# Side-chain changes in a nanobody designed against NusG

Target, transcription termination/antitermination protein NusG from Thiohalocapsa: MSERLRWHVVRTKPRQETIALTNLQRQGYETFLPQYRTTIGKRRKPATVPLFPGYIFVGIQPAQQAYDPIRSTFGTLGLVRFGDRIPALPQHIIDTLRERERRILHPQATHFAPGDTVLIVDGPFAGLNGIFQVASGSERVRILLDLLGRTVTATVDKANIAPRP

Starting nanobody (the binder): QVQLVESGGGLVQAGGSLRLSCAASGYTSSINVMGWFRQAPGKEREGVAAMNSVIGFTLYADSVKGRFTISRDKGKNTVYLQMDSLKPEDTATYYCAASTSVFFEDEFDHWGQGTQVTVSS

The predicted pose of the binder on its target:
């Protein structure tokens, strides 16, 4: 049954990702809300937040489940579309996101060397790959990001990077 | 303040090929998705192909799968649409689009002016 899932993206109301997830689960849909750890506010309190705010993933068995109830589910704004179609994500993208989330939420101790590929696990670039360059003081590192074919240098907290899978 | 400029359209015989280019300029650091749409006369605009750089995948309309390939020039802000095995029904104005959203949506923020592709039988 789960091996025949069609994965789609659902847009949620702001900060209602968990509510939408729970309500879709109650209807029997498979769901996935990837998250990461961060600090929130001026006091830097720890939190686990959605990797893609305003979006969740839903797995649908199209022979057995309808699409229509998703639009009327509390917390949702509807299925993400490309033109007049509802695109399905390849299963390997979902699998990759699950593995990356597992690494982010359960990090292992790692020594980074210049040139290592790293995963950014927090902040506005969470989920992107970068290239470790150098430590910048005791708590920060400098990394290179490949953003739409541009190389961008960023300084981020050491706690915000992890080994690339 | 992003500008998108398409090029490479034209007239081609059925079975032929064309390569469309879309150069992005201006403040492009927040662009997460680039893609191609098309609109034939009297029809609604439809999505053709898109590339999501945040999660690293591409998407194609069923009508073009296996014939069209979207790609990007690394180090430049240029996206391509390689169109092979062209059919008369591919005749349309092709538009480049870009989005700051993480996923594909009707909410593409930036659009080019379009380039005409005409496929003769």
């Amino acid at each position: 049954m789960s091996e025949r899932l069609r994965w789609h993206v659902v847009r949620t109301k702001p900060r209602q990702e968990t509510i939408a997830l729970t309500n879709l689960q109650r209807q029997g849909y498979e769901t996935f809300l990837p998250q990461y750890r961060t600090t929130i506010g001026k006091r830097r309190k720890p939190a686990t937040v959605p990797l893609f705010p305003g979006y969740i993933f839903v797995g649908i068995q199209p022979a057995q489940q309808a699409y229509d109830p998703i639009r009327s589910t509390f917390g949702t704004l509807g299925l993400v579309r490309f033109g007049d179609r509802i695109p399905a994500l390849p299963q390997h993208i979902i699998d990759t996101l699950r593995e990356r989330e597992r690494r982010i939420l359960h990090p292992q101790a790692t020594h980074f060397a210049p040139g290592d590929t790293v995963l950014i696990v927090d902040g506005p670039f969470a989920g992107l790959n970068g290239i470790f360059q150098v430590a910048s003081g005791s708590e920060r590192v400098r990394i290179l990001l490949d953003l739409l074919g541009r190389t961008v240098t960023a300084t981020v907290d050491k706690a915000n990077i992890a080994p690339r899978p | 303040q992003v500008q998108l400029v398409e090029s490479g359209g034209g007239l081609v015989q059925a079975g032929g090929s064309l390569r469309l280019s879309c150069a992005a300029s201006g403040y492009t650091s927040s662009i997460n998705v680039m893609g191609w749409f098309r609109q034939a006369p009297g029809k609604e605009r439809e999505g053709v192909a898109a590339m999501n750089s945040v999660i690293g995948f591409t998407l194609y309309a069923d009508s073009v799968k296996g014939r069209f390939t979207i790609s990007r020039d690394k180090g430049k802000n240029t996206v391509y649409l390689q169109m092979d095995s062209l059919k008369p029904e591919d005749t349309a104005t092709y538009y480049c689009a870009a989005s700051t959203s993480v996923f594909f949506e009707d909410e593409f923020d930036h659009w080019g002016q379009g380039t005409q592709v005409t496929v003769s039988s």

The site on NusG comprised a largely hydrophobic surface formed by Val9, Phe52, Tyr55 and Phe57, an adjoining stretch from Phe82 to Ile93, and the charged residues Arg11 and Arg85. The starting binder covered it mainly with CDR2, CDR3 and nearby framework residues. Numbering is sequential along each chain rather than by an antibody scheme. All structures and outcomes described here were computed from models of the interface, not measured.

## 1. Serine 29 to methionine

Changing serine 29 to methionine in CDR1 left predicted affinity about the same. The serine had only grazed target Leu147, whereas the methionine lay against target Asn129. This peripheral contact with a polar residue apparently offered little, and the starting design remained the running best.

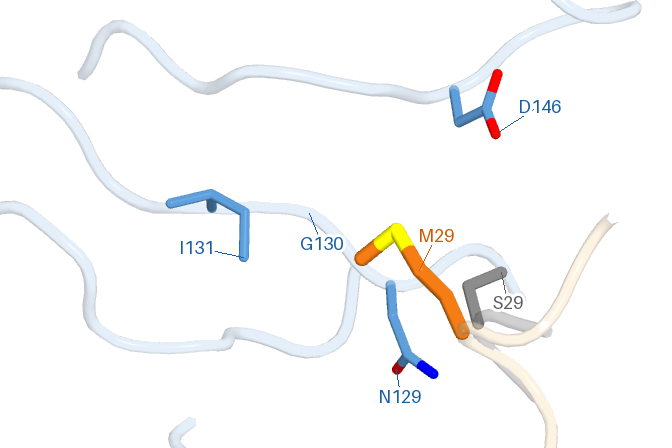
Serine 29 (gray, old binder overlaid on the new pose) to methionine (orange), with target Asn129, Gly130, Ile131 and Asp146 in blue. Only one of the repeated predictions is pictured each time, with dashes for its possible hydrogen bonds; a bond that most other predictions lack is treated as absent in the text.

## 2. Phenylalanine 57 to methionine

Predicted affinity was essentially unchanged when phenylalanine 57 in CDR2 became methionine. Both side chains rested on target Leu89, Pro90 and Ile93, suggesting that this aliphatic patch accepted a flexible hydrophobic chain as readily as a ring. The change was not kept.

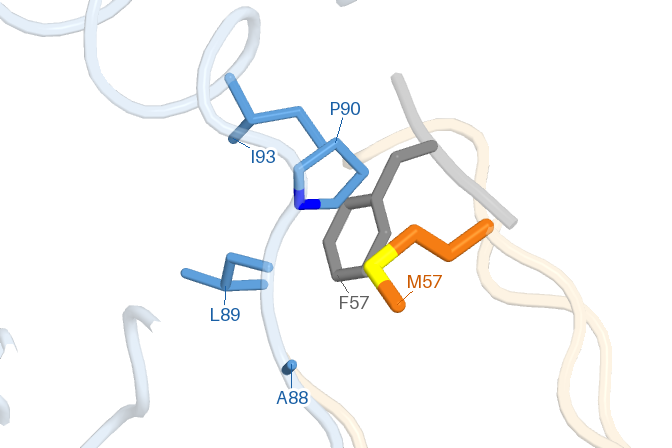
Phenylalanine 57 to methionine, beside target Leu89, Pro90 and Ile93.

## 3. Glycine 26 to aspartate

The change of glycine 26 to aspartate in CDR1 gave much higher predicted affinity and a new running best. Neither residue made lasting contact with NusG, but the pose shifted. In CDR3, Phe104 gained target Val9 and Phe52, Phe103 traded target Val9 and Phe57 for Pro53, and Val102 left target Phe52. Replacing a flexible glycine may have altered the loops indirectly, although the contacts did not establish a cause.

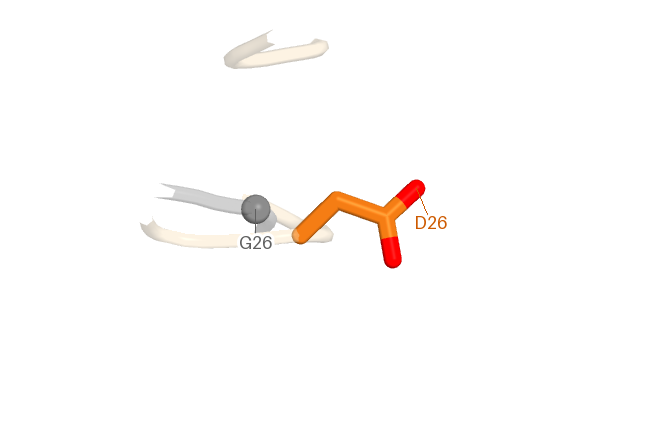
Glycine 26 to aspartate, with the old binder overlaid on the new pose and no target residue near enough to show.

## 4. Tyrosine 27 to arginine, isoleucine 55 to aspartate, phenylalanine 57 to isoleucine

With tyrosine 27 changed to arginine, isoleucine 55 to aspartate and phenylalanine 57 to isoleucine, predicted affinity was far lower, and the mutant was set aside. It could not be placed reliably on NusG. Binder Tyr27 had lacked stable contacts, while Ile55 and Phe57 had covered target Leu89 and Ile93. A carboxylate against those hydrophobic residues was plausibly costly, but no change was tested separately.

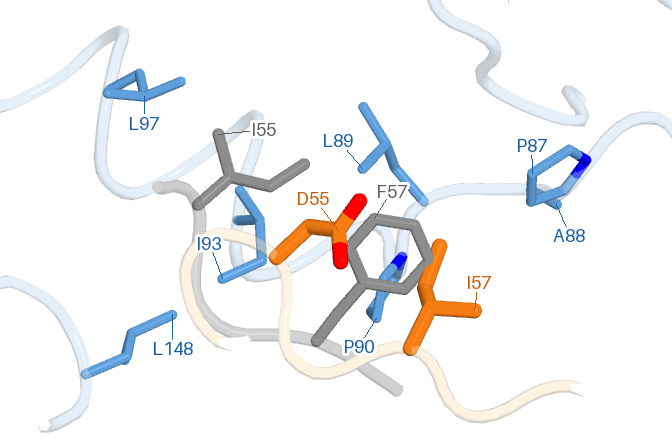
Isoleucine 55 to aspartate and phenylalanine 57 to isoleucine, near target Leu89, Pro90, Ile93 and Leu97.

## 5. Isoleucine 55 to leucine, phenylalanine 104 to tryptophan, aspartate 106 to asparagine

Changing isoleucine 55 to leucine, phenylalanine 104 to tryptophan and aspartate 106 to asparagine lowered predicted affinity, so the running best stood. In a different pose, binder Leu55 kept target Ile93 but lost Leu89. The tryptophan lay on target Phe82, Pro87 and Leu89, away from the aromatic surface that Phe104 had occupied. The neutral asparagine hydrogen-bonded to the backbone of target Gly83, giving up the aspartate's salt bridge to Arg11 and hydrogen bond to Tyr55. Any of these losses could have contributed.

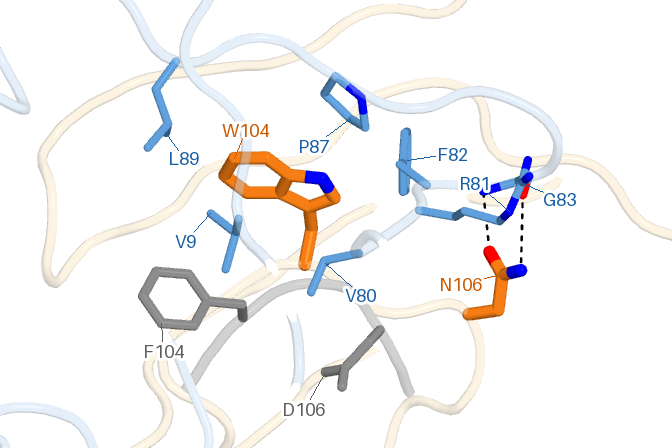
Phenylalanine 104 to tryptophan and aspartate 106 to asparagine, with target Phe82, Gly83, Pro87 and Leu89.

## 6. Serine 53 to tyrosine

Replacing serine 53 with tyrosine in CDR2 raised predicted affinity, and this mutant became the running best. A backbone hydrogen bond to target Arg164 disappeared, and the tyrosine found no consistent partner. The benefit was probably indirect: binder Ser30 gained a hydrogen bond to target Asn129, Val54 reached target Pro165, and Glu105 settled against target Phe82.

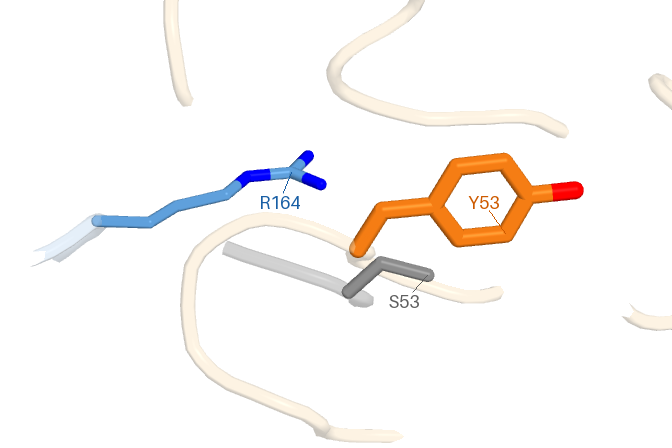
Serine 53 to tyrosine, near target Arg164.

## 7. Serine 30 to leucine

Serine 30 to leucine, in CDR1, made no appreciable difference to predicted affinity and was not retained. The hydrogen bond to target Asn129 gave way to packing against Thr117, Asn129 and Arg164, perhaps an even exchange on this polar edge.

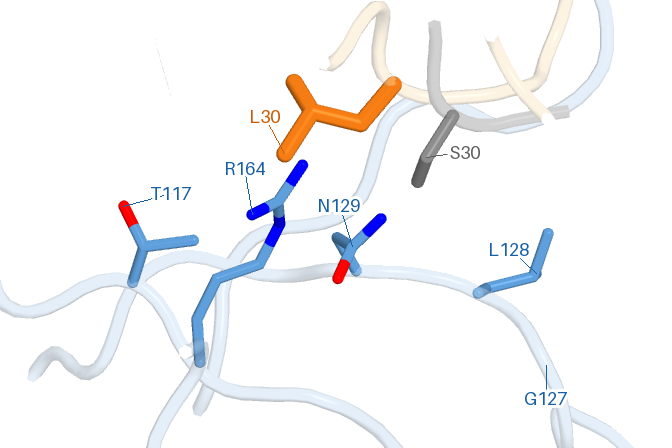
Serine 30 to leucine, among target Thr117, Asn129 and Arg164.

## 8. Phenylalanine 57 to tryptophan

Predicted affinity fell when phenylalanine 57 became tryptophan, and the change was not adopted. The phenylalanine had touched target Leu89 and Pro90; the larger indole spanned Val9, Pro87, Ala88, Leu89 and Ile93 and hydrogen-bonded to the Ala88 backbone. However, the pose shifted, parting binder Ser30 from target Asn129, Val54 from Pro165, and Phe103 from Pro53. Those losses may have outweighed the local gain.

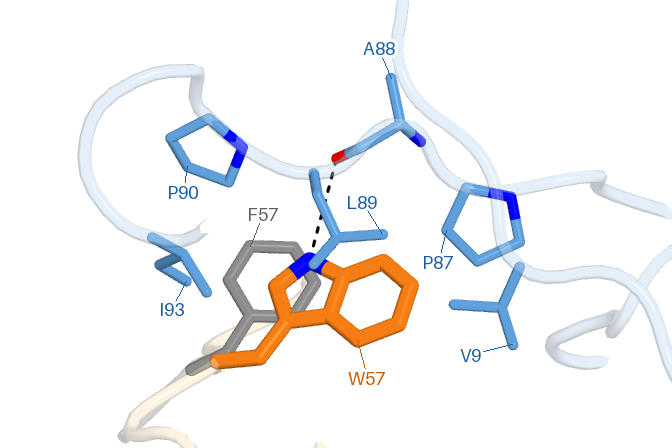
Phenylalanine 57 to tryptophan, with target Val9, Pro87, Ala88, Leu89 and Ile93.

## 9. Tyrosine 27 to alanine, alanine 50 to phenylalanine, valine 54 to tryptophan

The mutant combining tyrosine 27 to alanine, alanine 50 to phenylalanine and valine 54 to tryptophan had much lower predicted affinity and was discarded. Binder position 27 lost its faint contacts around target Asp146. Binder Phe50 met target Phe82, as the alanine had, and Trp54 added target Arg164 to Phe52 and Pro165. The extra bulk may have driven the accompanying shift, which took binder Phe104 off target Val9 and Phe52.

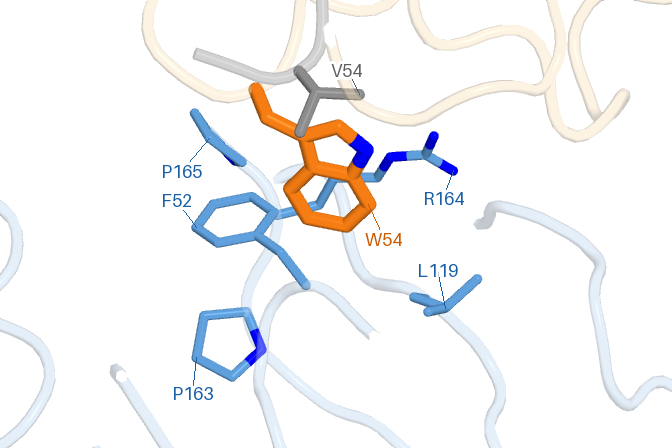
Valine 54 to tryptophan, beside target Phe52, Arg164 and Pro165.

## 10. Alanine 50 to histidine, phenylalanine 104 to tyrosine, glutamate 105 to tryptophan

Alanine 50 to histidine, phenylalanine 104 to tyrosine and glutamate 105 to tryptophan together lowered predicted affinity sharply, leaving the running best in place. No dependable pose emerged. Binder Ala50 and Glu105 had both adjoined target Phe82, so larger residues may have crowded it, while the new hydroxyl at 104 may have suited the hydrophobic surface around target Val9 poorly.

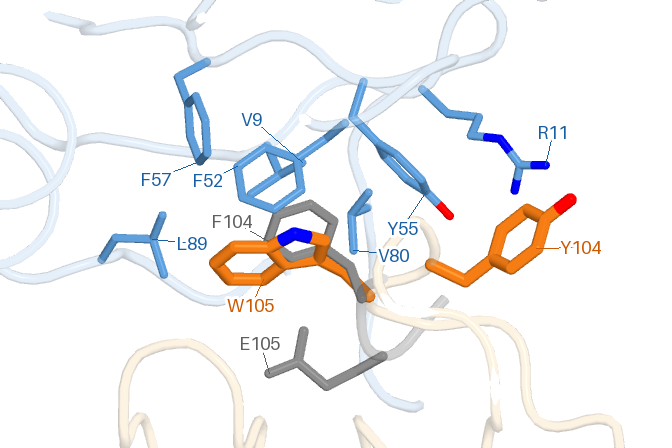
Phenylalanine 104 to tyrosine and glutamate 105 to tryptophan, overlaid on the earlier pose near target Val9, Arg11, Phe52 and Tyr55.

## 11. Phenylalanine 103 to leucine

Lower predicted affinity followed the change of phenylalanine 103 to leucine in CDR3, which was dropped. The leucine retained target Phe52 and Tyr55 and made a backbone hydrogen bond to Tyr55, but lost Pro53. As the pose moved, binder Ser30, Val54 and Val102 also lost contacts. A flat ring probably fitted this aromatic surface better.

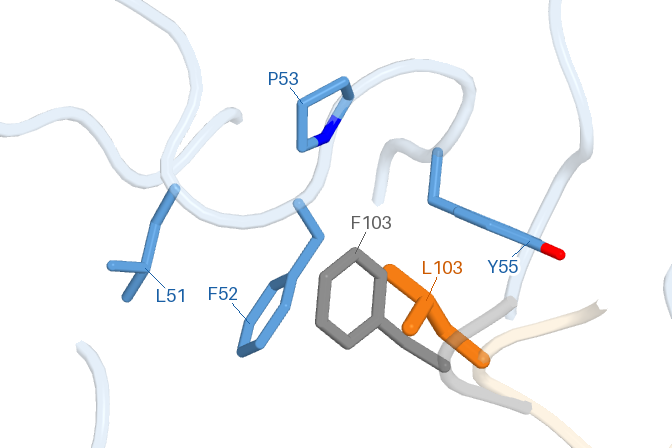
Phenylalanine 103 to leucine, against target Phe52, Pro53 and Tyr55.

## 12. Valine 102 to phenylalanine

Changing valine 102 to phenylalanine in CDR3 reduced predicted affinity, and the running best was unchanged. The valine had touched only target Tyr55, whereas the ring also reached Phe52, Pro53 and Arg164. Binder Phe103 moved from target Pro53 to Val9 and Phe57, while Phe104 lost target Val9 and Ser30 its hydrogen bond. The new ring seemed to displace its neighbors as much as add to them.

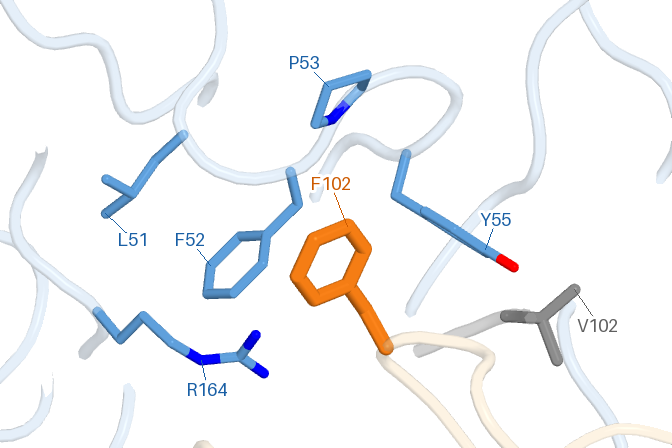
Valine 102 to phenylalanine, with the old binder overlaid on the new pose, near target Phe52, Pro53, Tyr55 and Arg164.

## 13. Glutamate 105 to aspartate

Predicted affinity was far lower after glutamate 105 in CDR3 became aspartate, and the glutamate was kept. The shorter side chain left target Phe82, and the residue formed a salt bridge to Arg11, a hydrogen bond to Tyr55 and a backbone hydrogen bond to Arg81. Binder Phe104 meanwhile lost target Val9 and Phe52. Reaching these polar partners may have strained the loop, but the contacts did not explain so large a fall.

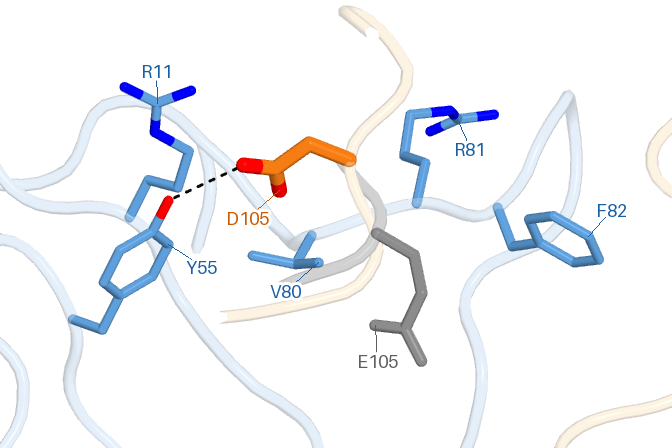
Glutamate 105 to aspartate, with target Arg11, Tyr55, Arg81 and Phe82.

## 14. Alanine 50 to tyrosine, glutamate 105 to histidine, aspartate 106 to serine

Changing alanine 50 to tyrosine, glutamate 105 to histidine and aspartate 106 to serine gave much lower predicted affinity, and none was carried forward. The pose shifted, with binder Tyr50 still on target Phe82 but His105 and Ser106 only brushing NusG. The links from binder Asp106 to target Arg11 and Tyr55 were gone. Removing both acids near an arginine was a likely cost, though inseparable from the bulk added at 50.

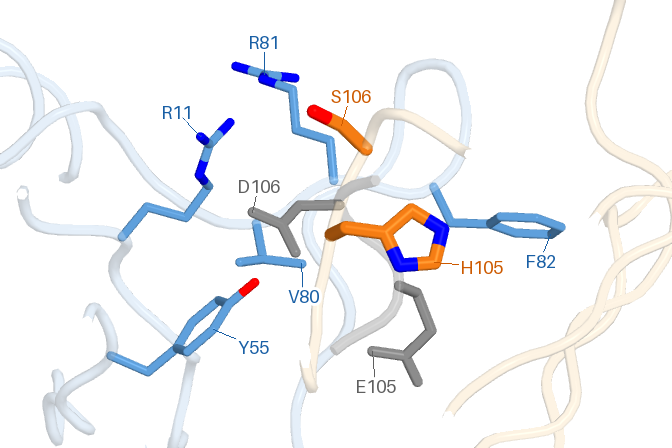
Glutamate 105 to histidine and aspartate 106 to serine, near target Arg11, Tyr55, Val80 and Arg81.

## 15. Phenylalanine 57 to tryptophan, leucine 59 to valine, valine 102 to phenylalanine

With phenylalanine 57 changed to tryptophan, leucine 59 to valine and valine 102 to phenylalanine, predicted affinity was higher, making this the running best. Binder Trp57 repeated its broad contacts and its hydrogen bond to target Ala88, Val59 kept the leucine's partners Phe82 and Pro87, and Phe102 covered target Phe52, Pro53 and Tyr55. In the shifted pose, binder Phe103 replaced Phe104 on target Val9, and Glu105 paired with target Arg11.

Each aromatic change had lowered predicted affinity alone, but both had moved binder Phe103 toward target Val9 and Phe57, so they may have suited the same pose. The smaller valine may also have made room, although it was never tested alone.

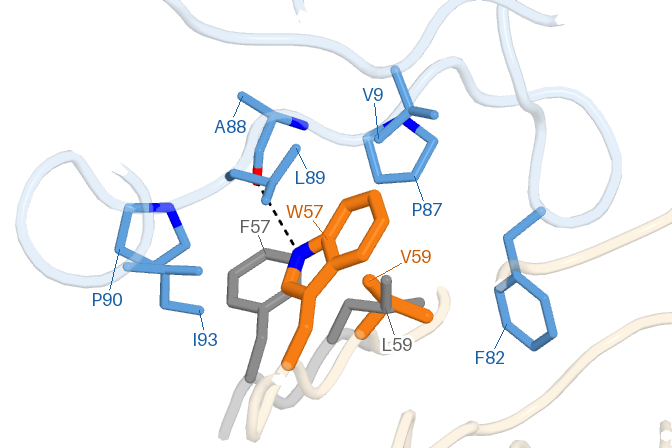
Phenylalanine 57 to tryptophan and leucine 59 to valine, with target Val9, Phe82, Pro87, Ala88 and Leu89.

## The final design and what NusG favored

Best design overall: QVQLVESGGGLVQAGGSLRLSCAASDYTSSINVMGWFRQAPGKEREGVAAMNYVIGWTVYADSVKGRFTISRDKGKNTVYLQMDSLKPEDTATYYCAASTSFFFEDEFDHWGQGTQVTVSS

This binder carried Asp26, Tyr53, Trp57, Val59 and Phe102. Its interface was modelled with confidence, and its predicted affinity was much higher than at the start.

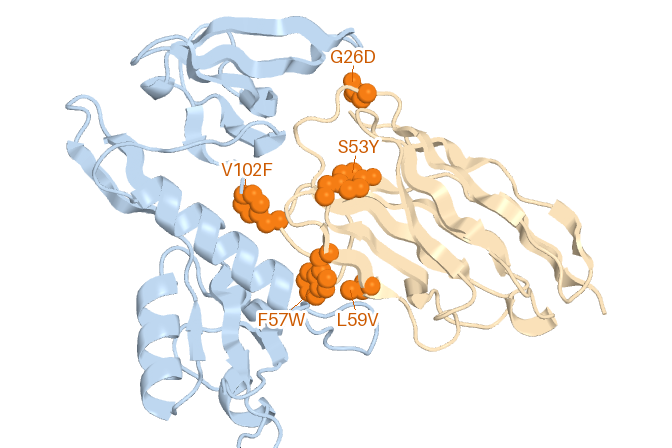
The final complex, with NusG in pale blue, the binder in pale orange and side chains that differ from the start as orange spheres.

The predictions favored an aromatic CDR3, with Phe102 and Phe103 covering target Val9, Phe52, Pro53, Tyr55 and Phe57, and Phe104 on target Val80. They also favored a hydrophobic CDR2: Val54 on target Phe52 and Pro165, Ile55 on Ile93 and Leu97, and Trp57 along Pro87 to Leu89. Binder Phe37, Ala50 and Val59 surrounded target Phe82, while the acidic Glu105 and Asp62 paired with target Arg11 and Arg85, respectively. Binder Asp26 and Tyr53 helped without steady contacts of their own.

The models disfavored leucine at binder position 103, aspartate at 105, and either Trp57 or Phe102 introduced alone. Less certainly, because these appeared only in combined mutants, they argued against bulk at 50, charge at 55, larger rings at 104 and loss of the acids at 105 and 106.